# Side-chain swaps in an antibody Fv modelled against Legionella TrbI

The target is the F pilus extension/retraction protein TrbI from Legionella, possibly a single domain of it.

Target (residues written without a prefix): MNKVLSTVLSIGVPLLILQGFNFWLMKPKNIGTVDIVAITSEFVRNEAKNNHSKQEKETAIKSFSYRLEASLNELSRSQSLIILPKEAVIKGGTDYTQTVISMIQKEAES

Starting Fv (heavy chain H:, light chain L:, each numbered sequentially): VH: EVQLVQSGAEVKKPGESLKISCKGSGYDFTKSIMHWVRQAPGQRLEWMGSIDAETGETAYNQKFKDRFVFSLDTSVSTAYLQISSLKAEDTAVYYCARKDSDYRLYWGQGTTVTVSS VL: DIQMTQSPSSVSASVGDRVTITCSASQGIDQRLNWYQQKPGKAPKLLIYHASLLQSGVPSRFSGSGSGTDFTLTISSLQPEDFATYYCQYNTVYDKTFGGGTKLEIK

Modelled complex:
Amino acid sequence: MNKVLSTVLSIGVPLLILQGFNFWLMKPKNIGTVDIVAITSEFVRNEAKNNHSKQEKETAIKSFSYRLEASLNELSRSQSLIILPKEAVIKGGTDYTQTVISMIQKEAES
Amino acid sequence: EVQLVQSGAEVKKPGESLKISCKGSGYDFTKSIMHWVRQAPGQRLEWMGSIDAETGETAYNQKFKDRFVFSLDTSVSTAYLQISSLKAEDTAVYYCARKDSDYRLYWGQGTTVTVSS
Amino acid sequence: DIQMTQSPSSVSASVGDRVTITCSASQGIDQRLNWYQQKPGKAPKLLIYHASLLQSGVPSRFSGSGSGTDFTLTISSLQPEDFATYYCQYNTVYDKTFGGGTKLEIK
Repeated sequence: MNKVLSTVLSIGVPLLILQGFNFWLMKPKNIGTVDIVAITSEFVRNEAKNNHSKQEKETAIKSFSYRLEASLNELSRSQSLIILPKEAVIKGGTDYTQTVISMIQKEAES
Repeated sequence: EVQLVQSGAEVKKPGESLKISCKGSGYDFTKSIMHWVRQAPGQRLEWMGSIDAETGETAYNQKFKDRFVFSLDTSVSTAYLQISSLKAEDTAVYYCARKDSDYRLYWGQGTTVTVSS
Repeated sequence: DIQMTQSPSSVSASVGDRVTITCSASQGIDQRLNWYQQKPGKAPKLLIYHASLLQSGVPSRFSGSGSGTDFTLTISSLQPEDFATYYCQYNTVYDKTFGGGTKLEIK
């Protein structure tokens, strides 16, 4: 009786833990949407209000591009998402546009 | 004009504690992140961590997750760094710092902490 | 943990010289690297962010390059006001690790 119980615990418990780990690794990705056009248009409008030199404008564009890409990469990783542009999805998916806007704004501050 | 004004220099003995203040003005304190950085004499800068004034969330450098506590009083736009059980190696200049959305860096004037017996 | 190694630890150069300072990361960090200038008794000043982007108000003689593990800061024509210590920094939300610094002395 004790030997059978010990064997079950020695083999069965580790197998259950390994199965749970495999399930966690194999979780399906969800679909999220982001309105890239809206985000980009807001940047362009804000940059047009600034009195920047040509070099300063080029730096701002590069910085925005890196922040947008970094924010999308982190969103995809942290939420296990396939991210689609808003126009590519007829119905469904969660809209992450405001989350990405917030992440872009906070990236420079963090 | 964005300003970060820190409390004055401290001379302490090992085992004591202290609390450094950093008052921010010229921006919306409640929508910002405050960073803490120290520099021991002749040493490199060390980022200690940050606190988000909007959410209260903290991020600590693993080296500083013991004995070092970040806090806020948003009613007076002030961030605090509390250091307990001071050691001689805590002798350094302590800075608060803020980055805006354009990567502009604003530093406090620094608080010199000397820990000696 | 990411380690940042700067070289050289110090350099002497003349006004007008081209100066290059290097920074190596112990693992790939993409372009998550900043460069700072610190003068004695002053807080550090951001020069370069995202490895190659020049901060507003920084003279164009400063430039940064690199990705992955190897990064450089270049001053194309050294000026007297460039005497300072320069630091690289790995920069993420939760890990901001500075290099050991490079002290630039003008001959």

All structures and effects on binding described here are computed predictions, not laboratory measurements.

## Design 1: H:I33V, H:Y103H and L:L53A

Swapping in H:I33V, H:Y103H and L:L53A likely makes the Fv a looser binder than the starting design, which is the initial reference. The swaps shrink side chains in CDR-H1, CDR-H3 and CDR-L2, respectively. Neither design is placed on the target with confidence, so contacts cannot explain the difference.

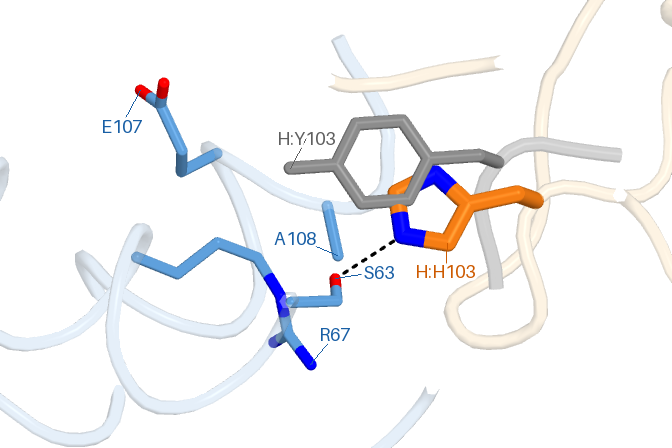
H:Y103H is shown near S63, R67, E107 and A108, with the old side chain gray, the new one orange and target residues blue. These views use one predicted model apiece and draw its polar contacts as dashes; the discussion ignores those that don't recur across predictions.

## Design 2: H:D52Q, H:Y103I and L:L53V

Calculations indicate that H:D52Q, H:Y103I and L:L53V together disfavor complex formation. They remove a charge from CDR-H2, replace an aromatic ring with a branched aliphatic group and shorten a leucine. The binding geometry remains uncertain and offers no explanation. The starting design stays the reference.

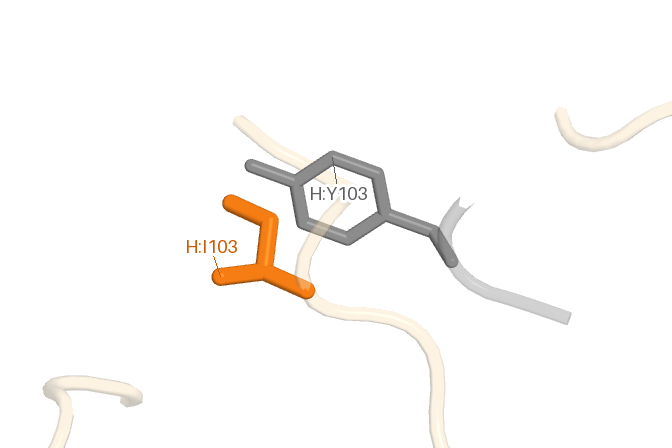
H:Y103I is shown with the old binder laid onto the new pose and no target residue close enough to draw.

## Design 3: L:V93P

L:V93P can be called a predicted winner for binding the target. The valine design has no reliable placement, whereas the proline in CDR-L3 rests against S110, the target's last residue. Proline restricts the backbone and may hold the loop in a shape suited to this site. This design becomes the reference.

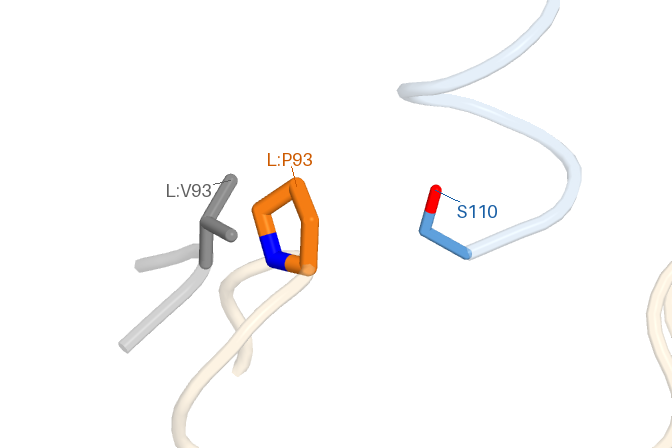
L:V93P is shown beside S110.

## Design 4: H:K31A, H:H35Y and H:Y103F

For H:K31A, H:H35Y and H:Y103F, the predicted binding outlook is strongly negative. In the reference, H:K31 grazes E109, while H:H35 hydrogen-bonds to the E109 backbone and lies against S110. H:Y103 contacts R67 and A108 and hydrogen-bonds to E107.

The variant has no dependable pose. Phenylalanine lacks tyrosine's hydroxyl, and the larger ring at H:35 may crowd the target's tail, but neither effect is isolated. The swaps are dropped.

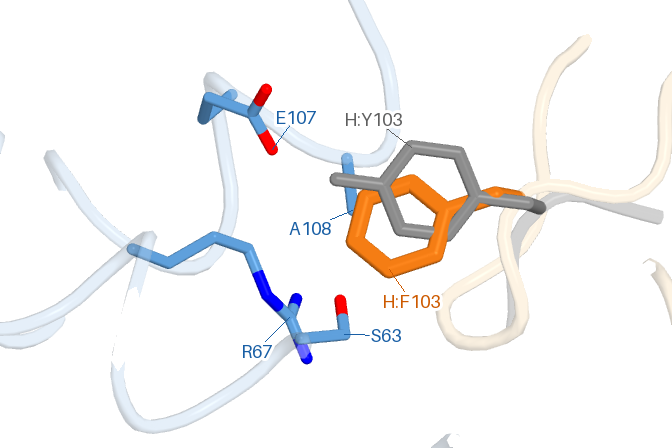
H:Y103F is laid onto the earlier pose near S63, R67, E107 and A108.

## Design 5: H:T55D, H:D102Y and L:P93V

With H:T55D, H:D102Y and L:P93V, the Fv is expected to grip the target much less well. Neither heavy-chain position makes a lasting contact in the reference, but L:P93V removes the proline that meets S110. The pose becomes uncertain again, as it is in the earlier valine designs. The reversion is thus a plausible cause, though the other swaps may contribute. The reference is unchanged.

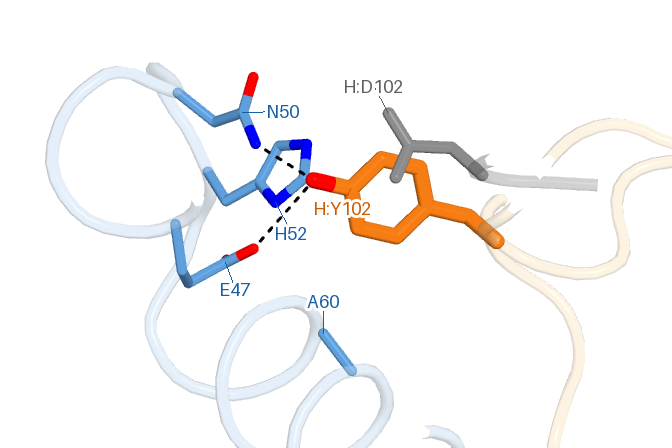
H:D102Y is shown with E47, N50, H52 and A60.

## Design 6: H:Y103E

H:Y103E likely makes the Fv a far looser binder than the reference. The tyrosine's packing on R67 and A108 and its hydrogen bond to E107 give way to an unresolved pose. In this background, the cost may come from losing the ring and bringing a negative charge near E107. The tyrosine is retained.

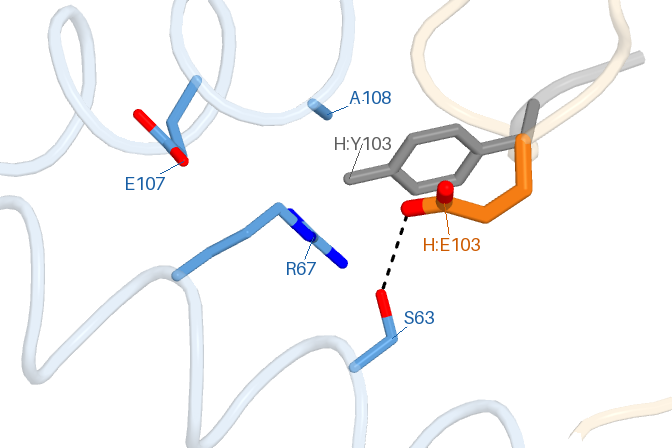
H:Y103E is shown near S63, R67, E107 and A108.

## Design 7: H:M34I, H:L105S and L:Q31H

Calculations indicate that H:M34I, H:L105S and L:Q31H strongly favor complex formation. In CDR-L1, the glutamine only brushes Y66, whereas the histidine packs against it and hydrogen-bonds to E69. An imidazole suits such a site, offering both a flat face and a hydrogen-bond donor.

Neither heavy-chain position holds a contact before or after, although indirect effects are possible and the credit remains shared. Elsewhere, L:D30 settles against E69 despite their like charges, and H:Y103 shifts its packing from R67 to E107. Contacts of H:K99 with E109 and L:Y49 with S63 disappear. All three swaps enter the reference.

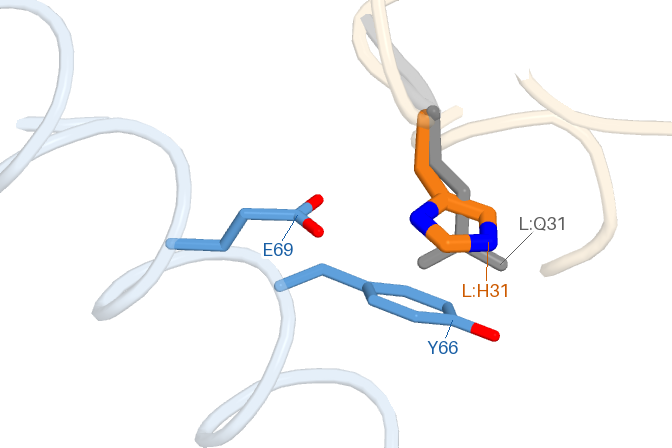
L:Q31H is shown with Y66 and E69, the old binder laid onto the new pose.

## Design 8: H:I33L, H:T58P and L:A51G

The combination of H:I33L, H:T58P and L:A51G can be called a predicted loser for binding. H:I33 packs against E109, which the leucine hardly reaches, and the other two positions make no persistent contact in either form. Also lost are the H:H35 hydrogen bond to the E109 backbone, the H:D52 salt bridge with K106 and the H:K99 contact with A108. The heavy chain's hold on the target's tail appears to slacken, through either side-chain shape or altered backbone flexibility. None of the swaps is kept.

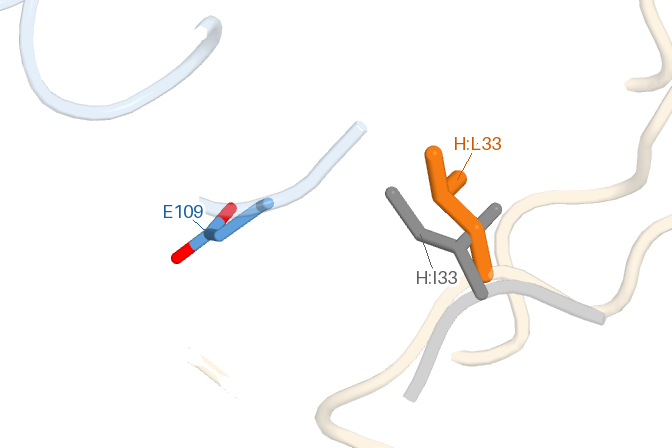
H:I33L is shown beside E109, the old binder laid onto the new pose.

## Design 9: L:T92Y

For L:T92Y, the predicted binding outlook is negative. The threonine in CDR-L3 has no stable partner, while the longer tyrosine hydrogen-bonds to E74. H:Y103 regains R67 and L:Y94 meets S110, but L:D30 leaves E69 and loses its hydrogen bond to N73. In this background, the new bond may not repay the rearrangement around CDR-L1. Design 7 remains the reference.

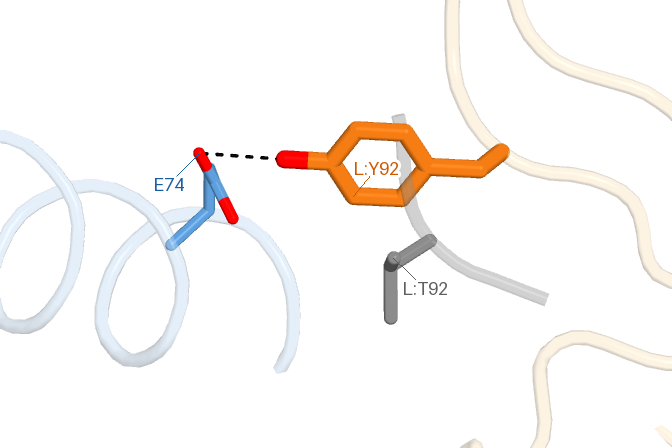
L:T92Y is shown beside E74.

## Design 10: H:D100E

With H:D100E, the Fv is expected to grip the target far worse. The aspartate in CDR-H3 only skims A108 and E109, yet lengthening it by one methylene leaves no trustworthy pose. The longer acid may approach E109 too closely or disturb the loop, although such slight contacts cannot settle the question. The aspartate stays.

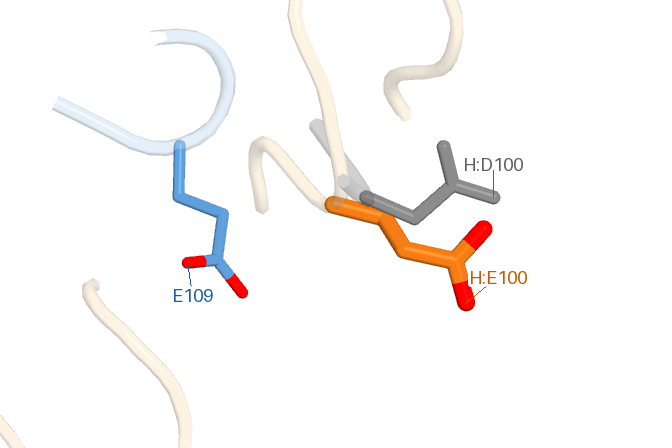
H:D100E is laid onto the earlier pose beside E109.

## Design 11: H:I34M, H:D102N and L:T92Y

Introducing H:I34M, H:D102N and L:T92Y likely makes the Fv a looser binder than the reference. H:34 still has no regular target contact, and the asparagine at H:102 touches R67 as lightly as the aspartate does. L:Y92 again bonds to E74, while L:D30 again loses E69 and N73. Renewed packing of H:Y103 on R67 and new L:Y94 contacts with S110, including a hydrogen bond between backbones, evidently do not compensate. The resemblance to design 9 suggests a shared cause, and the swaps are discarded.

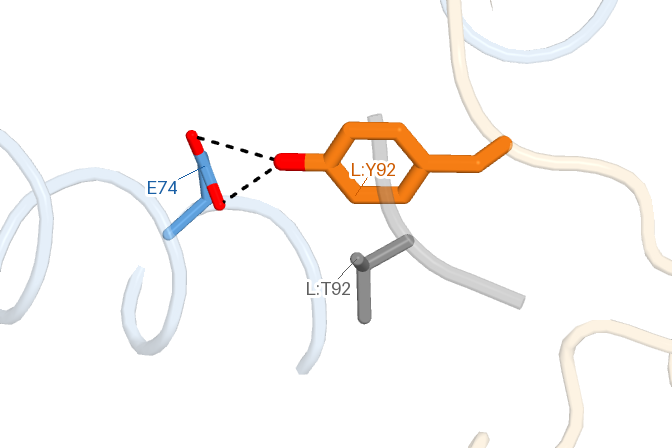
L:T92Y is shown with E74.

## Design 12: H:Y103E, L:S52D and L:T92Y

Calculations indicate that H:Y103E, L:S52D and L:T92Y together favor complex formation. H:103 gives up the tyrosine's contacts with E107 and A108, and the glutamate hydrogen-bonds to S63 instead. In CDR-L2, the serine's faint contact with Y66 becomes packing and a hydrogen bond with aspartate. Both carboxylates thus find hydroxyl-bearing partners. L:Y92 now lies against E74 as well as bonding to it.

Elsewhere, L:R32 gains a salt bridge with E74, L:D30 packs on A70, and H:K99 moves from A108 to S110. The H:H35 bond to E109 and the H:D52 salt bridge with K106 are lost.

H:Y103E and L:T92Y are each unfavorable alone in earlier backgrounds, so their value seems to depend on context. L:S52D may enable the new arrangement, but it is never tested alone. This design becomes the reference.

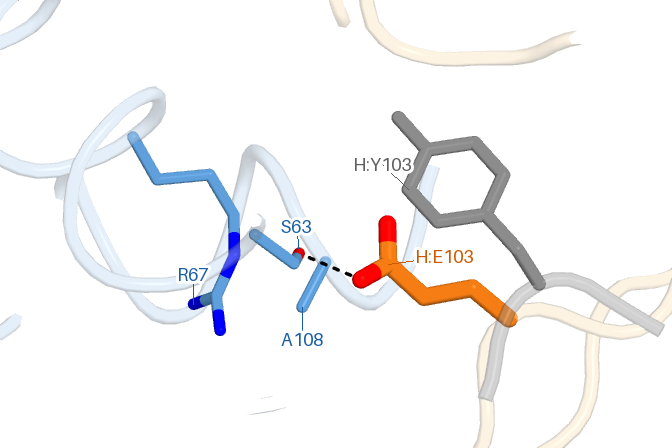
H:Y103E is shown with S63, R67 and A108, the old binder laid onto the new pose.

## Design 13: L:Y92I

L:Y92I can be called a predicted loser for binding the target. Isoleucine is shorter and has no hydroxyl, and it keeps neither the hydrogen bond nor the packing with E74. L:D30 also loses A70, and L:Y94 loses K106. This single swap supports a role for tyrosine in the present arrangement, despite its earlier cost, and L:Y92 is retained.

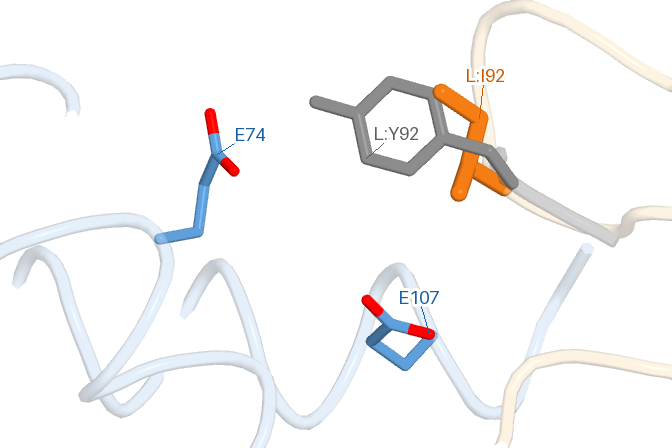
L:Y92I is shown near E74 and E107.

## Design 14: L:H50N, L:L53Y and L:P93S

For L:H50N, L:L53Y and L:P93S, the predicted binding outlook is strongly negative. In the reference, L:H50 hydrogen-bonds to S63 and packs along S63, Y66 and R67, while L:L53 covers K62, S63 and Y66. L:P93 sits against K106, E107 and S110.

No convincing pose survives. A smaller residue at L:50, a bulkier one at L:53 and a more flexible CDR-L3 could each contribute, since both patches are altered at once. The reference stands.

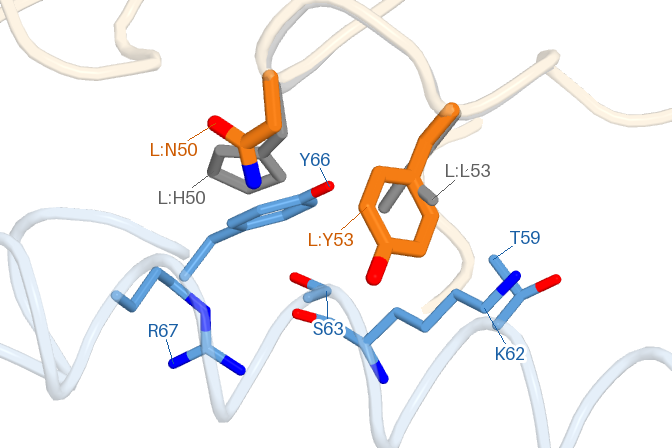
L:L53Y and L:H50N are laid onto the earlier pose near T59, K62, S63, Y66 and R67.

## Design 15: H:K99D, H:D102S and L:D30T

With H:K99D, H:D102S and L:D30T, the Fv is expected to grip the target much more weakly. Beforehand, H:K99 contacts S110, H:D102 hydrogen-bonds to the target's H52, and L:D30 rests on A70 and bonds to N73. The variant cannot be placed reliably. Charge reversal beside the acidic tail is one plausible cause, and removal of the hydrogen-bonding aspartates is another. The swaps are not adopted.

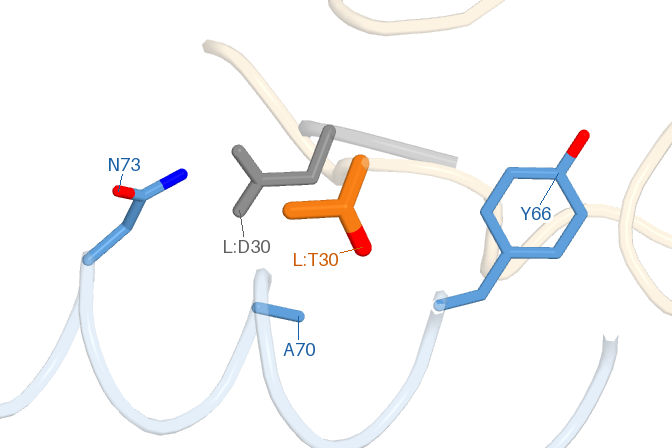
L:D30T is laid onto the earlier pose near Y66, A70 and N73.

## Design 16: L:R32G, L:P93L and L:Y94R

Combining L:R32G, L:P93L and L:Y94R likely makes the Fv a looser binder than the reference. Glycine removes the arginine's salt bridges with E74 and E107, along with its like-charge approach to R77. L:R94 fails to keep the tyrosine's contact with K106, perhaps through repulsion. L:L93 still packs on K106 and E107, and its backbone hydrogen-bonds to S110.

L:H50 also loses its bond to S63, L:D30 shifts from A70 to the like-charged E69, and H:K99 picks up E109. The missing salt bridges are a plausible, though not isolated, cause. The reference is kept.

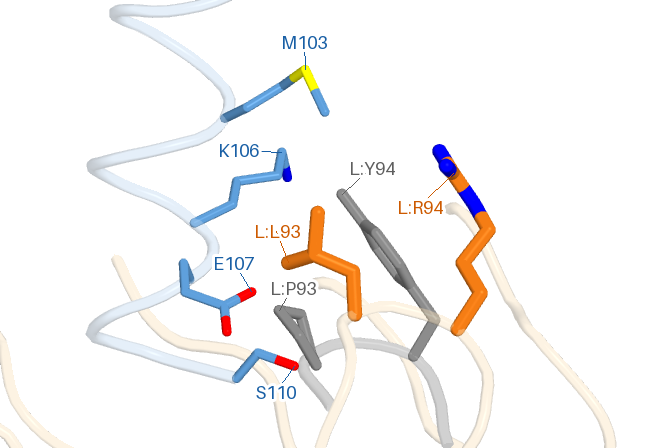
L:P93L and L:Y94R are shown with M103, K106, E107 and S110.

## Design 17: H:K99R, L:D52E and L:L53V

Calculations indicate that H:K99R, L:D52E and L:L53V disfavor complex formation. The arginine adds E109 to the lysine's contact with S110, and the glutamate keeps the Y66 interactions while reaching K62. H:I33 and H:D52 also engage K106, the latter through a salt bridge. Against these gains, the shorter valine loses S63 and L:D30 loses A70. Poorer fit along the helix may matter, but the contacts do not clearly explain the result. The swaps are set aside.

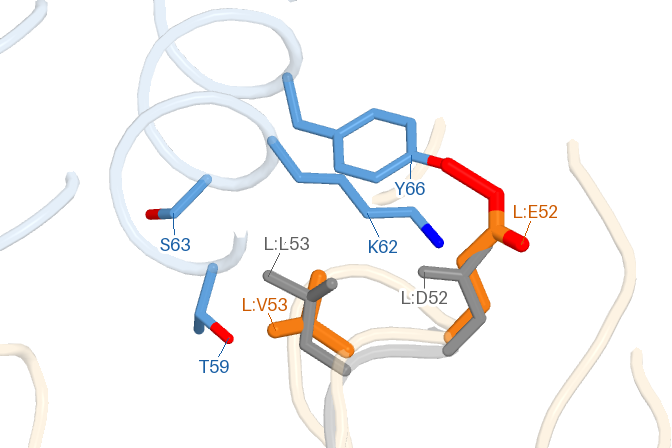
L:L53V and L:D52E are shown with T59, K62, S63 and Y66.

## The resulting Fv

Design 12 is the best overall, with a confidently modelled interface and far better predicted binding than the start. It carries H:M34I, H:Y103E, H:L105S, L:Q31H, L:S52D, L:T92Y and L:V93P.

Final sequence: VH: EVQLVQSGAEVKKPGESLKISCKGSGYDFTKSIIHWVRQAPGQRLEWMGSIDAETGETAYNQKFKDRFVFSLDTSVSTAYLQISSLKAEDTAVYYCARKDSDERSYWGQGTTVTVSS VL: DIQMTQSPSSVSASVGDRVTITCSASQGIDHRLNWYQQKPGKAPKLLIYHADLLQSGVPSRFSGSGSGTDFTLTISSLQPEDFATYYCQYNYPYDKTFGGGTKLEIK

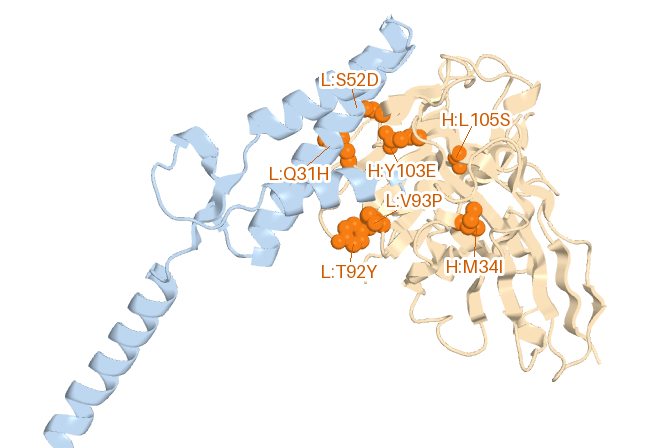
The final complex is shown with the target pale blue, the binder pale orange and the side chains that differ from the start as orange spheres.

## What the predictions favor against TrbI

The predictions favor a binder that spans the helical face from E56 to R77 and the tail from K106 to S110. Around S63 and Y66, they favor histidines at L:31 and L:50, leucine at L:53, and hydrogen-bonding acids at L:52 and H:103. H:D102 and H:R104 extend this patch to the target's H52 and E56, and L:D30 meets A70 and N73. The acidic E74 is matched by a tyrosine donor at L:92 and by L:R32, which also bridges to E107.

At the tail, the preferred residues are proline at L:93 and tyrosine at L:94, with H:I33, H:H35 and H:K99 against the last residues. Single swaps support L:P93, L:Y92 in the final background and aspartate over glutamate at H:100. The other preferences rest on modelled contacts or grouped swaps.

The models argue against lengthening H:D100 and, less directly, against stripping positive charge from L:32 or H:99 or resizing L:H50 and L:L53. They also caution against introducing H:E103 or L:Y92 in isolation, since each improves predicted binding only as part of a combination.